User: The target is a GAF domain-containing protein from Campylobacterota bacterium, possibly just one domain of it.

Target sequence: MTENIKIKKELAKEEFTRISHKFQKSIEKQTDSRYLSKSFQEFTKQVTPAEKVQLLLVSEPNKILKTTTLEENIMINISSSKSMLAKCYQTKKALFSNDVELESDYNQDIDNFLSCPLKNLLLLPLLNRDDEIEGIVWAGISQKDWNQYTQCDIEYMMQVCILDEKITIEEEEHQEKPKQKKPKQKSTPNAIGRLKSWLLN

Starting minibinder sequence: SQYEERVARFFLSLELDEGIPEEVKEQVREALKDTPGSAEELKARILRFLDEHDNFSPEVGERLSRLFKQLVMAYMMYDDWLARQ

Here is the predicted structure of the unmutated complex.
Amino acid sequence: MTENIKIKKELAKEEFTRISHKFQKSIEKQTDSRYLSKSFQEFTKQVTPAEKVQLLLVSEPNKILKTTTLEENIMINISSSKSMLAKCYQTKKALFSNDVELESDYNQDIDNFLSCPLKNLLLLPLLNRDDEIEGIVWAGISQKDWNQYTQCDIEYMMQVCILDEKITIEEEEHQEKPKQKKPKQKSTPNAIGRLKSWLLN
Amino acid sequence: SQYEERVARFFLSLELDEGIPEEVKEQVREALKDTPGSAEELKARILRFLDEHDNFSPEVGERLSRLFKQLVMAYMMYDDWLARQ
Repeated sequence: MTENIKIKKELAKEEFTRISHKFQKSIEKQTDSRYLSKSFQEFTKQVTPAEKVQLLLVSEPNKILKTTTLEENIMINISSSKSMLAKCYQTKKALFSNDVELESDYNQDIDNFLSCPLKNLLLLPLLNRDDEIEGIVWAGISQKDWNQYTQCDIEYMMQVCILDEKITIEEEEHQEKPKQKKPKQKSTPNAIGRLKSWLLN
Repeated sequence: SQYEERVARFFLSLELDEGIPEEVKEQVREALKDTPGSAEELKARILRFLDEHDNFSPEVGERLSRLFKQLVMAYMMYDDWLARQ
């Protein structure tokens, strides 16, 4: 067995910036979850060594994430036990591991919802401009011996994980969203005011 | 340094943003010309810049906010990585 190990070289920062800028423009103002899911899958595989990529969207806040591009989509309960997915959701910070079995927060039943060979995992929160989580990009690698995530991969991906528009999930049921609890709400400061508040906290 | 690389990428992203007037881009470059050495220093410089320049259009404000947040996140993630080694 002489299969050559493929080592994905890191992109030059100038090349990555151009690729990411083009990607950001391609998803700007897009709200269709399937288009966004495929776009993130392709981009993530282009700029990281990821083998499998899923965009998990929030189906029920603080509780349920949902895949979007599988033939039968999977609902993932992140509130029932600790997991890397729950930690990413709660902290709104990217996480990665190059050996998930060494991570104290790794929960195979939750974090490996595909039940696939999984060694390396990268989780990236998708945040809207109000710092609300819209979903998580899940990126897995099945083999350890040459493909690994680096801190650079997280930094590259985080540059594209702040969305200008909220992602719209097409729901069949349970539909009370936009006008749910009301809101006096749109008293949110403008973008500069939100940034200042975020920087101070 | 790693911070210099992050600021260089930020400057390239700023340069490529067609929605930000060149005058504003120059003001941002001046505010960050001496690379901040920590996430705390970066945040302080951005806050000072925003206090000194408070008359952006809504669109420019959205674009700057996005770029600044991206840079701060990059600094914070690097600082977190250093702490864990």

Reply: None of these binders has been made or tested, so every structure and binding effect here is a prediction.

User: The first mutant is F68M, in the binder's fourth helix, where Phe68 rests against the target's Leu195. What happens?

Reply: Predicted binding is about the same, so the starting design remains the running best. Met68 also lies against Leu195, suggesting that a flexible hydrophobic side chain can stand in for the ring.

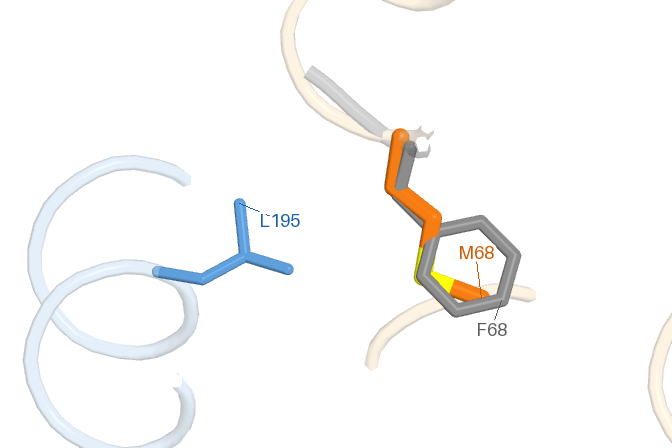
F68M beside the target's Leu195, with the old side chain gray, the new one orange and target residues blue. Here and below, any dashes link polar atoms that lie close in one sampled model; the text follows the consensus of the predictions, so the two can differ.

User: What about R66I? Arg66, on the same helix, touches the target's Ile162 and forms a salt bridge with its Asp164.

Reply: It scores level with the running best and is not kept. Ile66 has no lasting target contact, and the binder's Leu12 loses touch with the target's Thr17. The Asp164 salt bridge seems dispensable, perhaps because water competes for exposed charges.

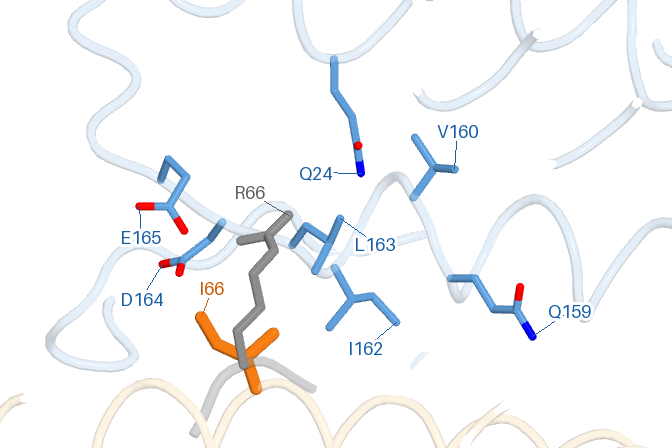
R66I with nearby target residues, including Ile162 and Asp164.

User: Suppose K69L and M73W go in together, both in the fourth helix. Lys69 pairs with the target's Asp131 and touches its Ile162 and Trp198, while Met73 meets the target's Met158 and Trp198.

Reply: The modelled interaction gets weaker, and the pair is dropped. The binder has no reliable placement, so its new contacts are unknown. Losing the charge at 69 or crowding position 73 could be responsible, but this mutant cannot separate them.

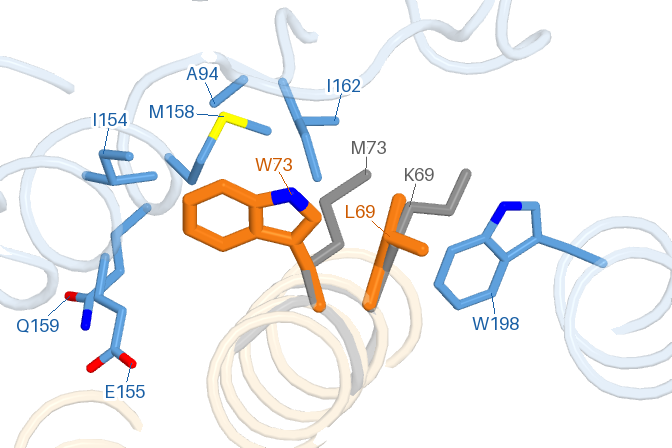
K69L and M73W overlaid on the earlier design's pose, near the target's Met158, Ile162 and Trp198.

User: And K69R alone, replacing that lysine between the target's Asp131, Ile162 and Trp198?

Reply: Predicted binding hardly moves, so lysine stays. Arg69 lacks the Asp131 salt bridge but keeps both hydrophobic contacts and reaches the target's Arg129. A long side chain lying across this surface may matter more than that particular charge pair.

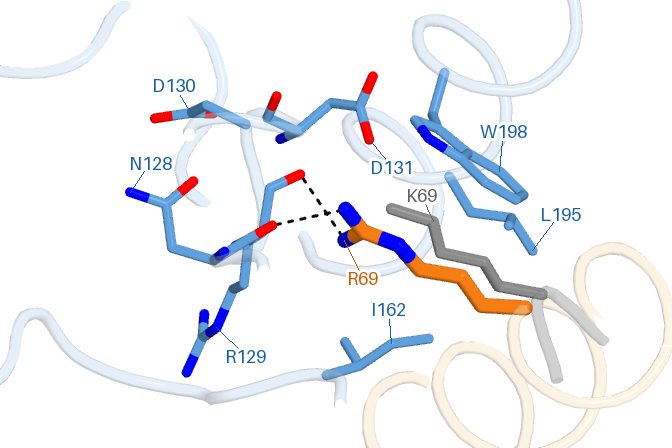
K69R among the target's Arg129, Asp131, Ile162 and Trp198.

User: How does R6Y with Y78L fare? Arg6, in the binder's first helix, forms a salt bridge with the target's Glu155. Tyr78, in the fourth, only grazes the target's Gln151 and Glu155.

Reply: The score is much the same, and neither edit is kept. Tyr6 leans on Glu155 without a charge pair, and Leu78 just brushes Gln151. The binder's Arg9 gains packing against Glu155, and its Met77 reaches the target's Lys93, which may offset the lost bridge.

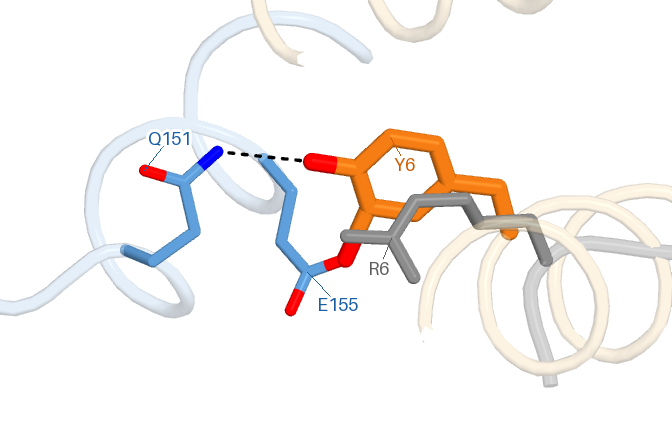
R6Y beside the target's Gln151 and Glu155.

User: Next is L12R with P58E. Leu12, in the first helix, touches the target's Glu14 and Thr17. Pro58, at the start of the fourth, has no consistent target contact.

Reply: Predicted binding is stronger, and this mutant becomes the running best. Glu58 sits against the target's Asn190 and hydrogen bonds to the backbone of its Ala191. Arg12 ends up near the target's Lys13, a like charge. The binder's Ser65 also loses contact with Ala191, and its Lys69 with the target's Ile162. Glu58's new contacts are a plausible source of the gain, though neither edit is tried alone.

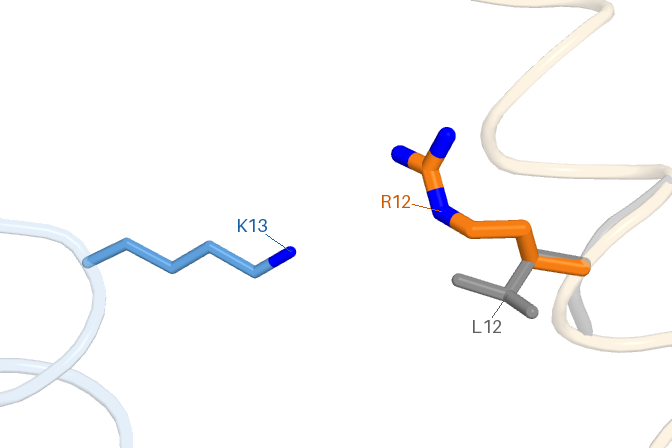
L12R near the target's Lys13, with the old binder overlaid on the new pose.

User: On that new background, what does M76L do? Met76, in the fourth helix, lies against the target's Lys93.

Reply: It makes no real difference to the score and is left out. Leu76 keeps the contact, so either side chain seems able to cover the lysine's hydrocarbon stem. Meanwhile the binder's Arg9 nears the target's Lys13, and its Trp81 leaves the target's Phe96.

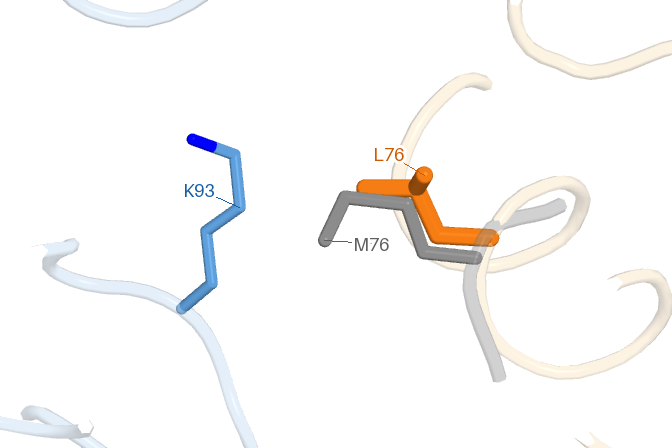
M76L next to the target's Lys93.

User: Consider K69F with W81S, both in the fourth helix. Lys69 now bridges to the target's Asp131 and touches its Leu195 and Trp198. Trp81 rests on the target's Phe96.

Reply: This mutant is inferior by the score and is set aside. No dependable pose emerges. A rigid, uncharged ring may fit poorly beside Asp131, or serine may leave Phe96 uncovered, and the cost cannot be assigned to either edit.

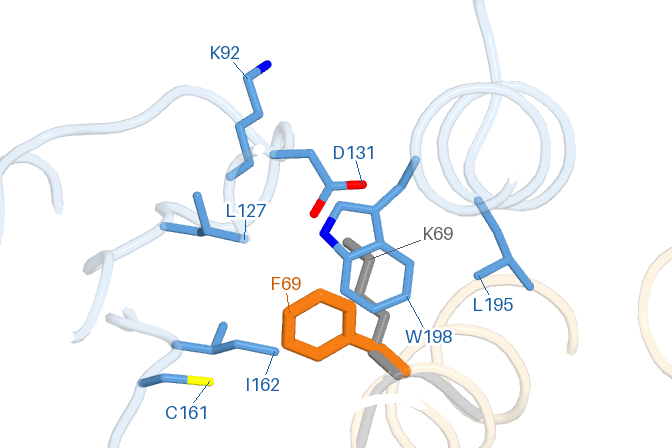
K69F overlaid on the earlier design's pose, near the target's Asp131, Leu195 and Trp198.

User: What about M73F by itself? In the running best, Met73 nestles against the target's Met158, Cys161 and Trp198.

Reply: Predicted binding is weaker, so methionine stays. The pose again becomes uncertain, this time from a single edit. The site probably needs a side chain that can bend between its neighbors, which would also fit the result for the mutant carrying M73W.

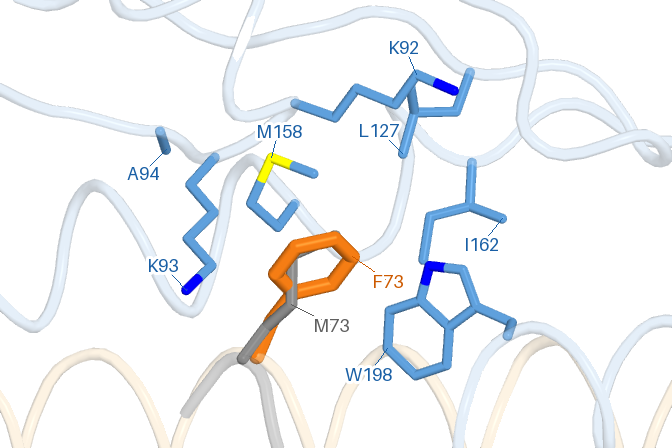
M73F among target residues including Ala94, Met158 and Trp198.

User: Take V72I with R84N, both in the fourth helix. Val72 contacts the target's Trp198 and Leu199, and Arg84 forms a salt bridge with its Glu103.

Reply: The pair scores below the running best and is not adopted. The binder's position is too uncertain to read contacts from. Isoleucine may crowd a snug site, and asparagine cannot form the salt bridge, so either could contribute.

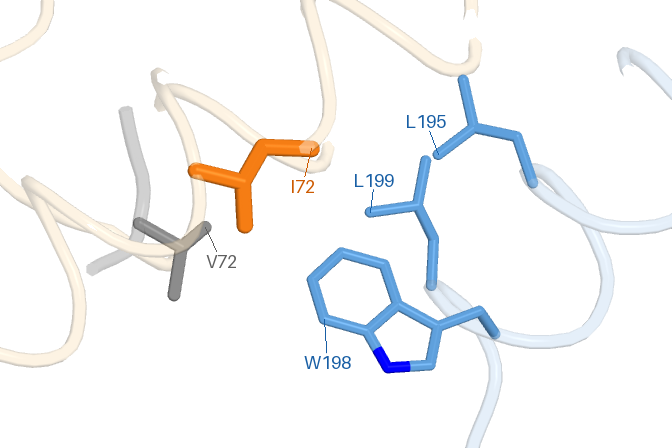
V72I near the target's Leu195, Trp198 and Leu199.

User: How about E62V? Glu62, early in the fourth helix, pairs with the target's Arg129 and touches its Ala191.

Reply: The modelled interaction gets much stronger, making this the new running best. Val62 only skims Arg129 and Ala191, but the binder's Glu59 now takes over the salt bridge to Arg129. Glu59 may be the better-placed partner, and removing one acid from the cluster at 58, 59 and 62 may ease repulsion.

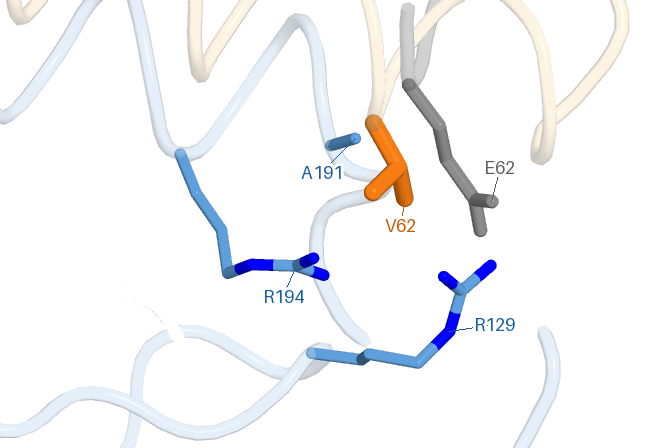
E62V with the target's Arg129, Ala191 and Arg194.

User: Then what happens with Q2E and V62E together? Gln2, in the first helix, makes no regular target contact, and Val62 is just within reach of the target's Arg129 and Ala191.

Reply: Predicted binding is far weaker, and the running best stands. Glu2 stays clear of the target. Glu62 touches Ala191 without pairing with Arg129, and the binder's Glu59 loses its bridge to that arginine. An effect of Q2E cannot be excluded, but the result mirrors E62V and suggests that an acid at 62 disrupts the Glu59 pairing.

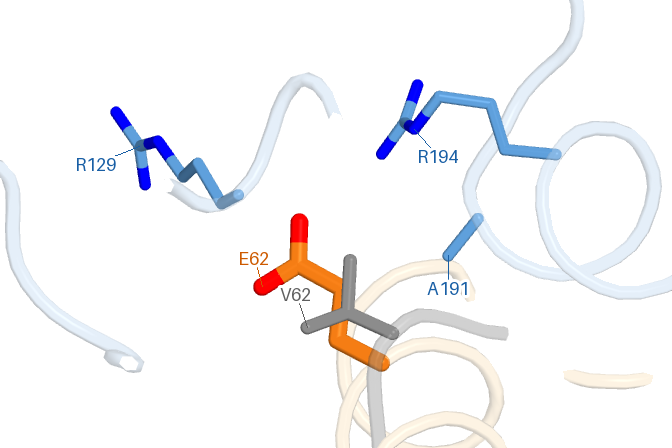
V62E with the target's Arg129, Ala191 and Arg194.

User: What does S65A do? Ser65, in the fourth helix, sits against the target's Leu195.

Reply: It scores far below the running best, so serine is retained. The pose shifts, with Ala65 touching Leu195 and the target's Ala191, which the binder's Val62 now also presses against. The binder's Glu58 loses its contact with the target's Asn190 and a salt bridge to its Arg194, while Glu59 parts from the target's Arg129. The serine may help hold the alignment that these polar contacts need.

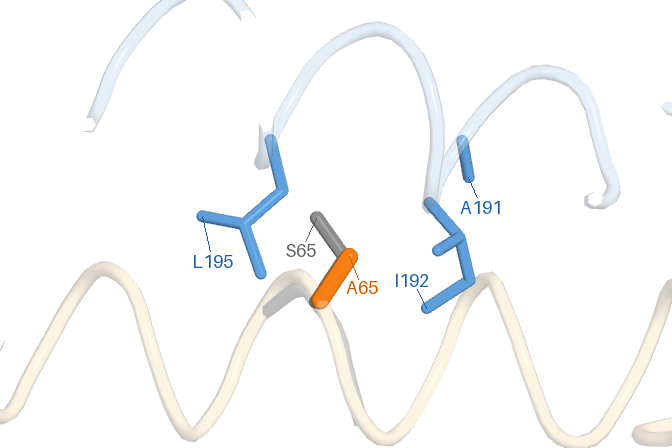
S65A near the target's Ala191, Ile192 and Leu195, with the old binder overlaid on the new pose.

User: And V72I on its own, where the valine meets the target's Trp198 and Leu199?

Reply: By the score it is far inferior, and valine stays. Ile72 touches the same two residues, so the contacts alone do not explain the drop. The site may have no room for an extra carbon, which could also account for the earlier result alongside R84N.

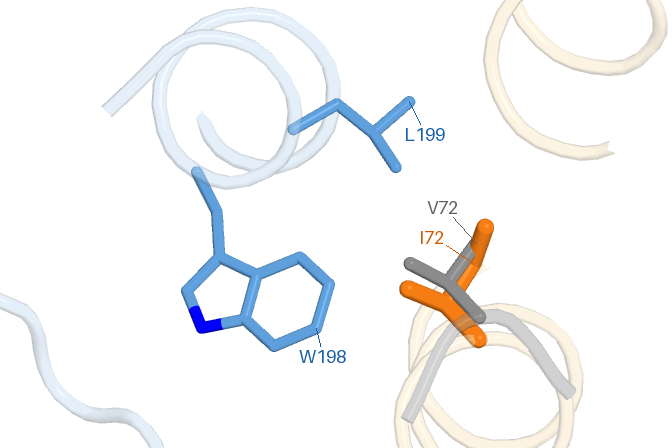
V72I against the target's Trp198 and Leu199.

User: In the binder's third helix, Lys43 lies along the target's Leu199. How does K43R compare?

Reply: Predicted binding is essentially unchanged, and the edit is not carried forward. Arg43 keeps the contact, probably because both residues offer a long hydrocarbon stem. The binder's Arg66 gains a hydrogen bond to the backbone of the target's Leu163, without evident benefit.

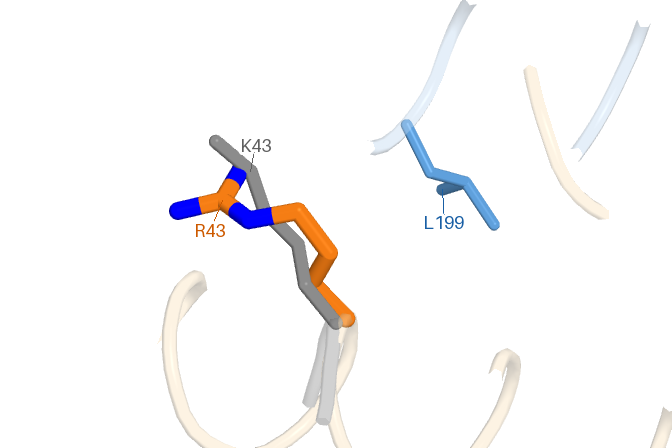
K43R beside the target's Leu199.

User: What about A8E with S13F? Ala8 and Ser13 are in the binder's first helix, and neither is in steady contact with the target.

Reply: The modelled interaction gets much weaker, so both are discarded. Glu8 finds no partner, while Phe13 meets the target's Thr17 and Ser20, and the pose moves. The binder's Arg9, Arg12 and Leu16 gain contacts with the target's Tyr156, Lys13 and Thr17, respectively. However, the binder's Glu58 and Glu59 lose their bridges to the target's Arg194 and Arg129, and its Lys69 leaves the target's Leu195. The new ring may draw the binder out of alignment, though the two edits are not separated.

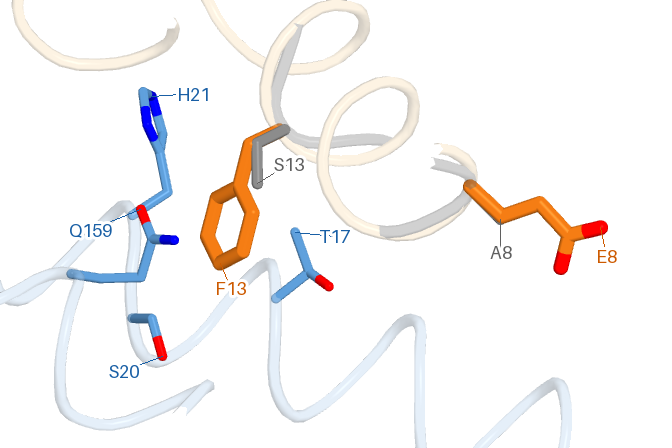
A8E and S13F near the target's Thr17, Ser20 and His21, with the old binder overlaid on the new pose.

User: Which design is best overall?

Reply: The one carrying L12R, P58E and E62V. Its predicted binding is far stronger than the starting design's, and its interface is modelled with confidence.

Final sequence: SQYEERVARFFRSLELDEGIPEEVKEQVREALKDTPGSAEELKARILRFLDEHDNFSEEVGVRLSRLFKQLVMAYMMYDDWLARQ

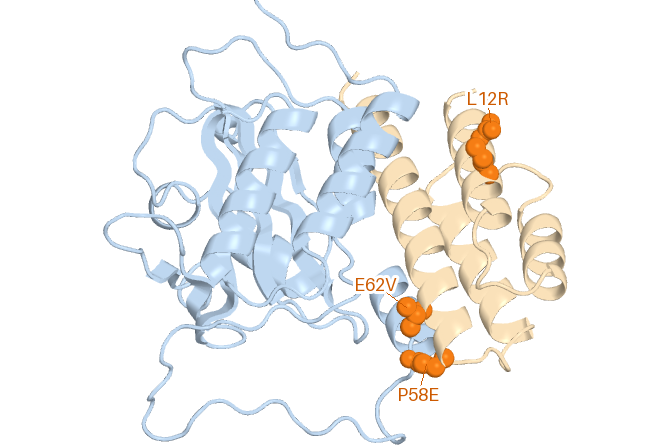
The final complex, with the target pale blue, the binder pale orange and the side chains that differ from the start as orange spheres.

User: So what does this target want from a binder?

Reply: The predictions favor a close hydrophobic fit around the target's helix bearing Ile192, Leu195, Trp198 and Leu199. The binder's Ile46, Leu47, Leu50 and Phe56 cover part of it, and its Asp51 pairs with the target's Lys196, although no mutant probes these. The fourth helix completes the fit, with serine preferred at 65, valine at 72 and flexible methionine at 73. Position 68 accepts phenylalanine or methionine, 76 methionine or leucine, and 43 and 69 lysine or arginine.

At the start of that helix, the predictions favor acids at binder positions 58 and 59, facing the target's Arg194 and Arg129, with uncharged valine at 62. By contrast, the salt bridge from the binder's Arg66 appears optional.

They disfavor glutamate at 62, alanine at 65, isoleucine at 72 and an aromatic ring at 73. Hydrophobic replacements at 69 and a bulky ring at 13 are also suspect, though they appear only in paired edits. Extra contacts score poorly here when they come with a shifted pose that breaks the salt bridges to the target's two arginines.